Client: The target is a DUF402 domain-containing protein from Exiguobacterium: MKLKGKRLTIQAKKYDERPHYSWEGIVLEQTDKYLLVANTPGRTLHHHRREAIFTYDNYSLEFYPFDADFTVGLDVELTGETTYYCNICLPPILQGDVLSFIDLDLDLVYRDGAWTVVDEDEFLENQKLYHYPIELVERTRTSLLHLQQRIAQQQFPFDGFLDTFIPTVLKMKIGRNDQ

My starting minibinder is: MSGETVEQRIARLVAEAAGRLRVEFLEDLEDLSEEETEEFIEEYLRFIRRFSPELYDTLRAAARQ

Predicted starting complex, target first:
Amino acid sequence: MKLKGKRLTIQAKKYDERPHYSWEGIVLEQTDKYLLVANTPGRTLHHHRREAIFTYDNYSLEFYPFDADFTVGLDVELTGETTYYCNICLPPILQGDVLSFIDLDLDLVYRDGAWTVVDEDEFLENQKLYHYPIELVERTRTSLLHLQQRIAQQQFPFDGFLDTFIPTVLKMKIGRNDQ
Amino acid sequence: MSGETVEQRIARLVAEAAGRLRVEFLEDLEDLSEEETEEFIEEYLRFIRRFSPELYDTLRAAARQ
């Protein structure tokens, strides 16, 4: 299915495969290897567990590989400040116009010149709550190490790929109707 | 402290976000225990980080006593 220029639904799930968060974005690129998705000010996210809708005024570029254990988000604030956020997950799966991934709790965040691992406490808690098999725990830790190495070696998409799309996303219409 | 509702805690956090974040709850939150309230706030903050790590840092700093 060709999705470029179309709206995509994204679902972050827990290991029980229930959606935890969902949001939408516009597909900028689609290849056999990944999706690149954009969002603009007024972007929303639905928090399913508490039935809340969040609305925020920034831009994002979101990278969803089909054969790797992570996602990448590049957030661009209205001030121009940028932040990277990576989830460790099982490989994203595209079915129709819905992309989903099982979030495995561990995340990497780039701010102030440094990458930081976050939510290790959530990972420990969710191992018990969702009964992660030992092989999944080991895979998750290995995937984190591989992602850290990929970042350190500036391997795609950490070679500036997402940054090159910043001018594109900044030109997208912000909820304005020009009819 | 222990008298603050979920809605009051979230309103405080939204106020500290200087109007950059808007939240709409589709269900009534009045029946949450204190423990459920703390868990909800923590999930809320983790979720905000997925939207904006910059906003998360701002809110986390403001939430410190």

How does it sit?

Consultant: All structures and outcomes here come from computational prediction, not measurement. The binder's strand pairs with the target's strand around Ile53 and Thr55. Binder Leu21, Val23, Phe47 and Phe51 cover a patch around target Phe54 and Tyr56, while charged residues on the second and third helices form salt bridges nearby.

Client: What do E38D, F47H and P53A do, in those two helices?

Consultant: The modelled interaction gets weaker, with no reliable pose. Binder Phe47 rests against target Tyr21, Leu45, His47 and Phe54, and Pro53 against target Thr83, Tyr85 and Val109. Disturbing either could matter, whereas binder Glu38 has no lasting contact.

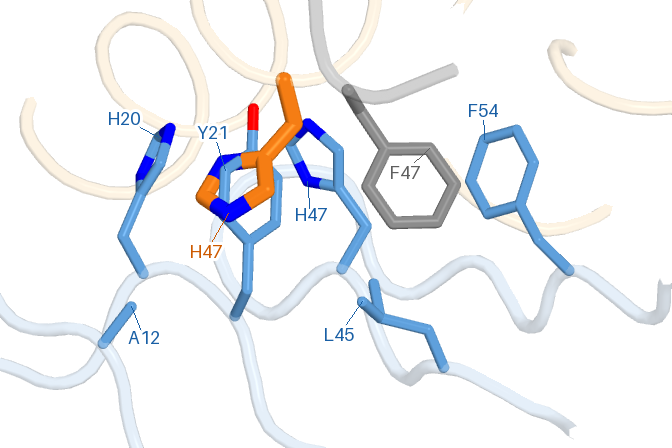
F47H on the earlier pose near target Tyr21, Leu45, His47 and Phe54, with the old side chain gray, the new orange and target residues blue. The close-ups each come from a single predicted structure, whose polar contacts are dashed; the text follows the consensus of the predictions, so the two can differ.

Client: And E24T in the strand, with F47Q and F51I in the second helix?

Consultant: Predicted affinity is much higher, and this variant becomes the template, the design that further mutations build on. Binder Gln47 still touches target Leu45 and Phe54 and adds a hydrogen bond to Tyr56. Binder Ile51 keeps contact with that tyrosine, and its backbone hydrogen bond moves from target Arg43 to Thr83. Binder Thr24 preserves the strand pairing. Smaller side chains may let the helix settle better, though no mutation can be credited alone.

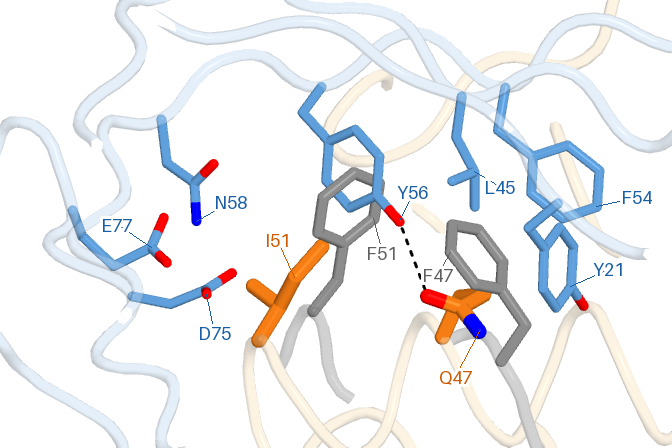
F51I and F47Q near target Leu45, Phe54 and Tyr56, with the old binder laid onto the new pose.

Client: What about L21M, R22Q and E27R, along the strand and following loop?

Consultant: They come out behind in the prediction. Binder Met21 and Arg27 keep their predecessors' contacts, but Gln22 holds target Thr55 only through the backbone, losing arginine's packing. Binder Leu32 and Glu36 also leave target Arg50, which may contribute.

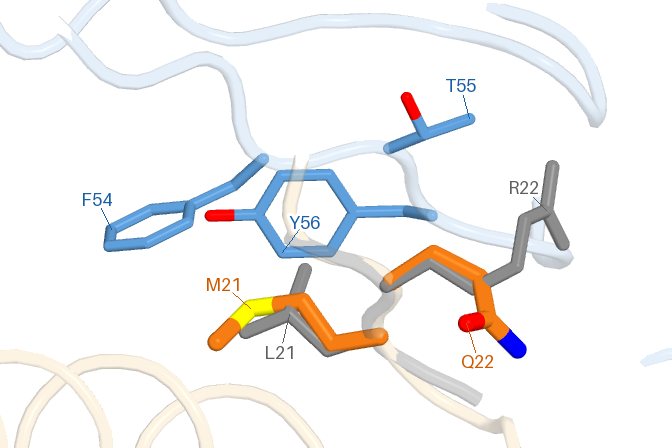
L21M and R22Q beside target Phe54, Thr55 and Tyr56.

Client: Suppose I combine R22M with E36M and F40Y in the second helix?

Consultant: The modelled interaction gets much weaker, and the placement becomes uncertain. Binder Phe40 nestles among target His47, Arg50, Ala52 and Phe54, where an added hydroxyl may fit poorly. The methionines also replace binder residues touching target Thr55 and Arg50.

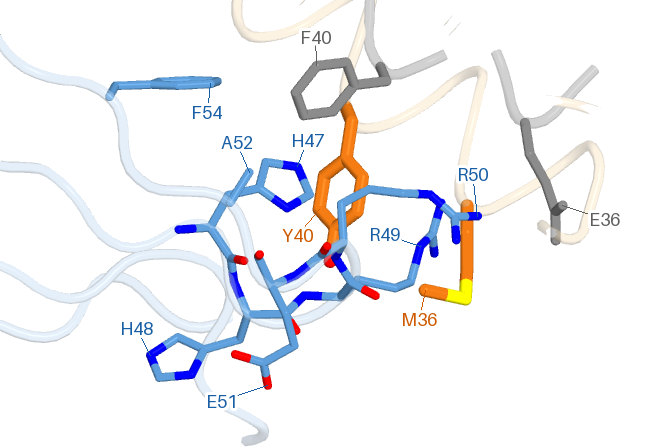
F40Y and E36M on the earlier pose, near target His47, Arg50, Ala52 and Phe54.

Client: How does D57S fare alone, in the third helix?

Consultant: It is predicted to be very harmful. Binder Asp57 forms a salt bridge with target Arg111, which the short, neutral serine only grazes. As the sole mutation, it suggests that this charge pair matters.

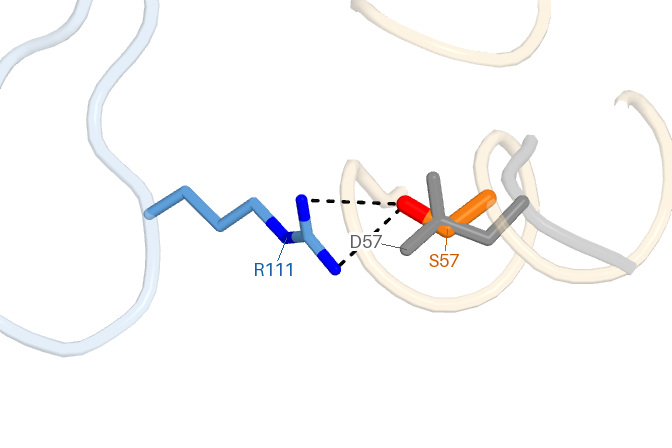
D57S beside target Arg111.

Client: What of R20K and E27K, flanking the strand, plus F40Y?

Consultant: Predicted affinity is much lower. Binder Lys20 keeps the backbone bond to target Asp57 but loses arginine's salt bridge to Glu77, despite the same charge. Binder Lys27 hardly reaches target Glu51, and Tyr40 retains only target Arg50 among phenylalanine's partners.

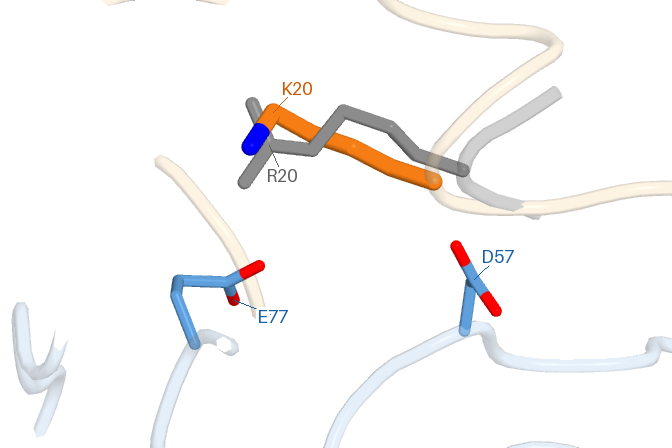
R20K near target Asp57 and Glu77.

Client: And E27G with the helix mutations I51N and R60A?

Consultant: This variant falls far behind in the prediction, without a dependable pose. Polar asparagine may be a poor substitute for binder Ile51 against target Tyr56. Glycine also removes the side chain meeting target Glu51, while binder Arg60 has no stable contact to lose.

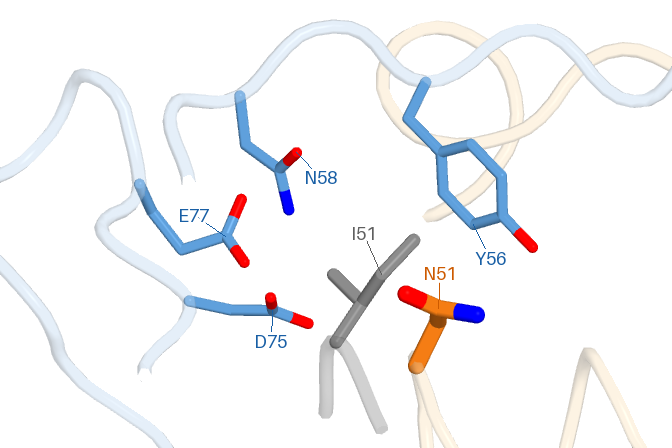
I51N near target Tyr56, Asn58, Asp75 and Glu77.

Client: Does E4L, near the binder's amino terminus, change anything?

Consultant: It is predicted to be helpful and joins the template. Neither side chain steadily touches the target, so the contacts don't explain the gain.

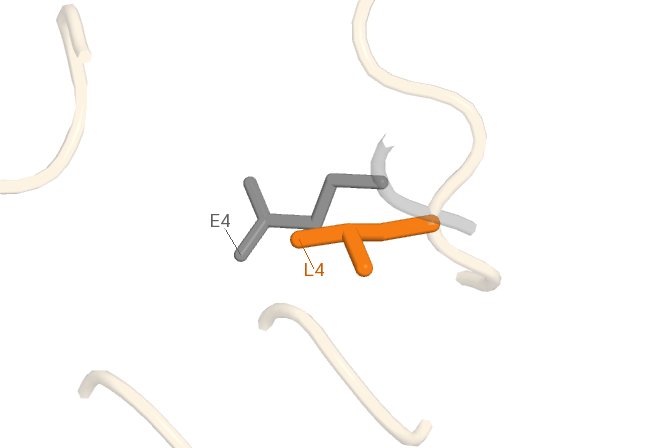
E4L, with no target residue close enough to draw.

Client: How about L21Y in the strand, with R50S and I51L in the second helix?

Consultant: The modelled interaction is far weaker, and no convincing pose emerges. Serine cannot reproduce binder Arg50's salt bridge to target Asp107 and is short for reaching Tyr85 or Asn87. The other mutations reshape the binder's packing around target Tyr56, so the cause is unresolved.

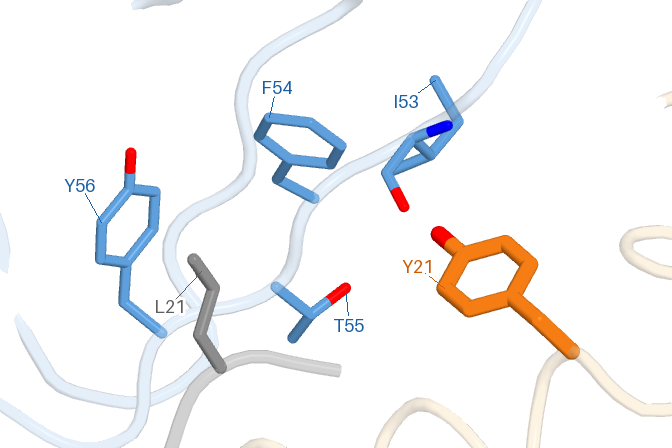
L21Y on the earlier pose, beside target Phe54 and Tyr56.

Client: What happens with L32W in the loop, and E34P and E43A in the second helix?

Consultant: They come out ahead in the prediction and are carried into the template. Binder Trp32 lies against target Arg50, as leucine did, and an aromatic ring suits arginine's flat, charged group. Binder Glu27 gains a salt bridge to that arginine. Binder Ala43 gives up hydrogen bonds to target His20 and His47, and Pro34 makes no lasting contact. Better enclosure of target Arg50 is one possible explanation.

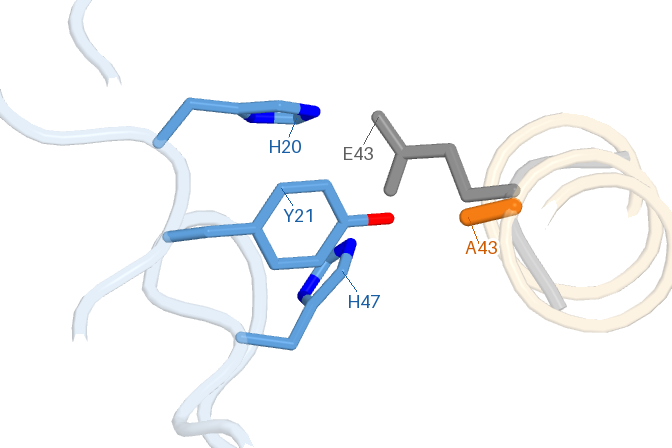
E43A near target His20, Tyr21 and His47.

Client: And the loop mutations S2K, G19K and S33T?

Consultant: Predicted affinity drops sharply. None of the new side chains steadily touches the target, yet binder Arg20 loses its backbone bond to target Asp57, and binder Asp31 its salt bridge to target Arg50. Binder Gly19 may allow a turn that lysine resists, but that is speculation.

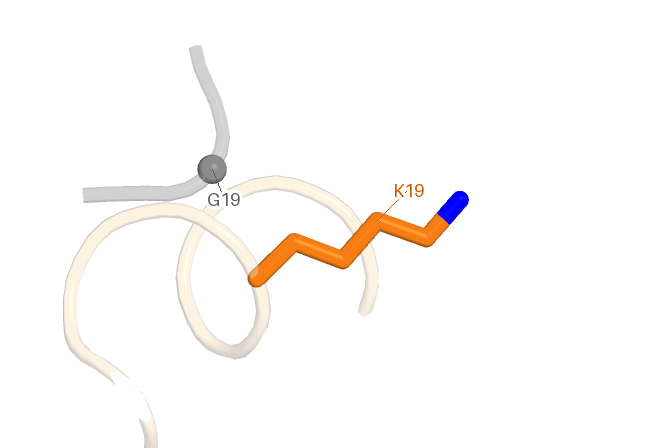
G19K with the old binder laid onto the new pose and no target residue close enough to draw.

Client: What about E27G and D28S after the strand, with E42Q in the second helix?

Consultant: They are predicted to be harmless, with no real gain, so the template stays. Binder positions 27 and 31 lose their salt bridges to target Arg50, while Phe40 regains contact with it, perhaps compensating. Binder Ser28 and Gln42 make no stable contacts. Glu27 appears dispensable here.

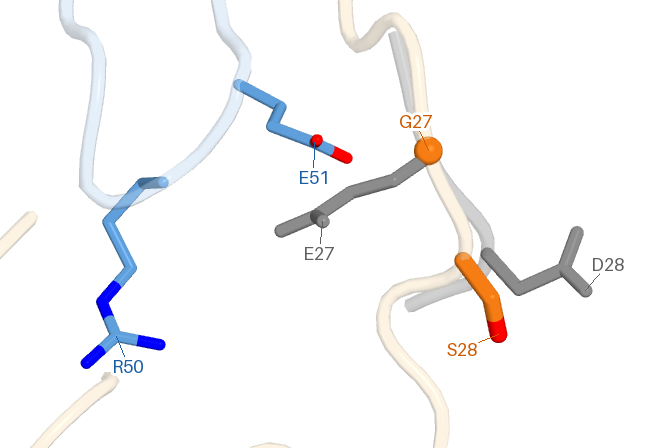
E27G and D28S near target Arg50 and Glu51.

Client: Take R20Y and E27L in the loops, with R46Q in the second helix.

Consultant: The modelled interaction gets much weaker, leaving no trustworthy pose. Three charges that form salt bridges disappear: binder Arg20 pairs with target Glu77, Glu27 with target Arg50, and Arg46 with target Glu122. Since position 27 tolerates glycine, the arginines are likelier suspects.

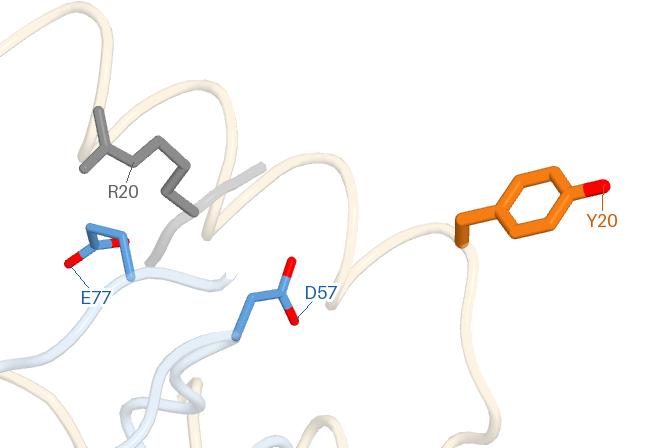
R20Y on the earlier pose, near target Asp57 and Glu77.

Client: And L26K and D31E in the loop, with R50L in the second helix?

Consultant: The prediction puts this variant far behind. Binder Lys26 keeps its backbone bond but loses leucine's packing on target Glu51, Ala52 and Ile53. Binder Glu31 lets go of target Arg50. Binder Leu50 still touches target Tyr85 but cannot form a salt bridge with Asp107. These losses may add up.

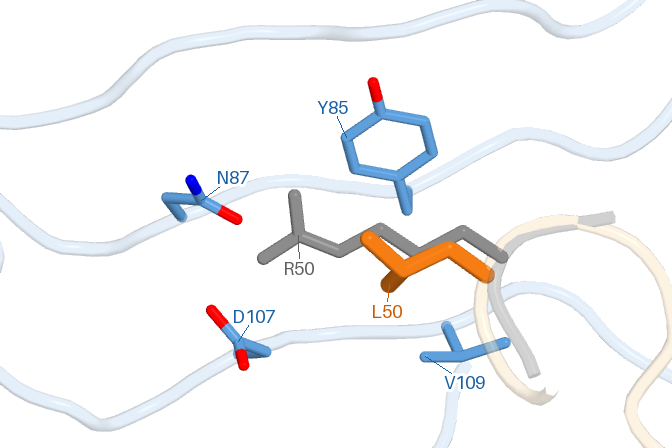
R50L near target Tyr85, Asn87 and Asp107.

Client: What do T24N and F25M in the strand do with R46K?

Consultant: Predicted affinity is far lower, although the local contacts look sound. Binder Asn24 keeps its backbone bond to target Ile53, Met25 touches target Ala52, and Lys46 bridges target Asp119 and Glu122. However, binder Glu27 and Asp31 lose their salt bridges to target Arg50. Asparagine favors strands less than threonine does, so an indirect effect is possible.

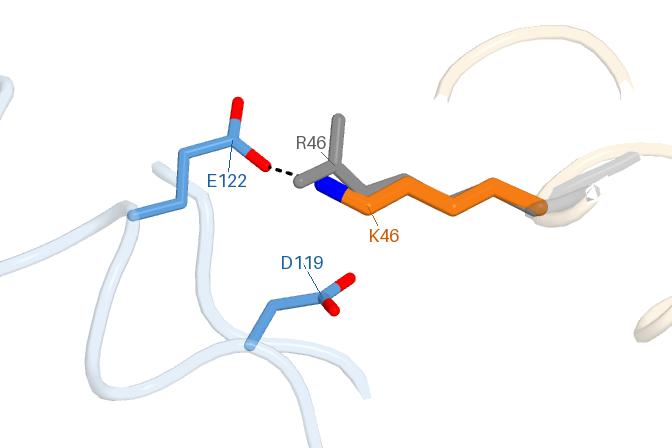
R46K near target Asp119 and Glu122.

Client: Which design is best overall?

Consultant: The template carrying E4L, E24T, L32W, E34P, E43A, F47Q and F51I, which comes out far ahead of the start with a confidently predicted interface: MSGLTVEQRIARLVAEAAGRLRVTFLEDLEDWSPEETEEFIEAYLRQIRRISPELYDTLRAAARQ

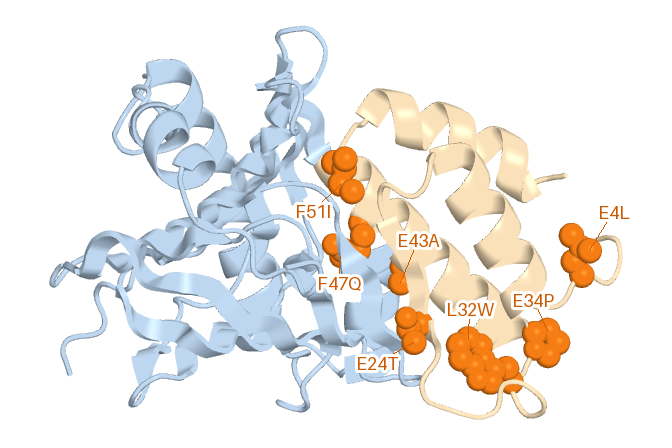
The final complex, with the target pale blue, the binder pale orange and side chains that differ from the start as orange spheres.

Client: So what does this target want from a binder?

Consultant: The predictions favor a strand paired along target Glu51 to Asp57, with nonpolar binder Leu21, Val23, Leu26, Phe40 and Ile51 covering target Ala52, Ile53, Phe54 and Tyr56, and Gln47 hydrogen bonding to that tyrosine. Around this core they favor matched charges: binder Asp57 for target Arg111, and binder arginines 20, 46 and 50 for target Glu77, Glu122 and Asp107. Binder Trp32 and nearby acidic residues suit target Arg50.

The clearest thing to avoid is losing binder Asp57's charge. Tyrosine at binder position 40, polar residues at 26 or 51, and replacing Gly19 or those arginines also look unfavorable, though that evidence comes only from combined mutations.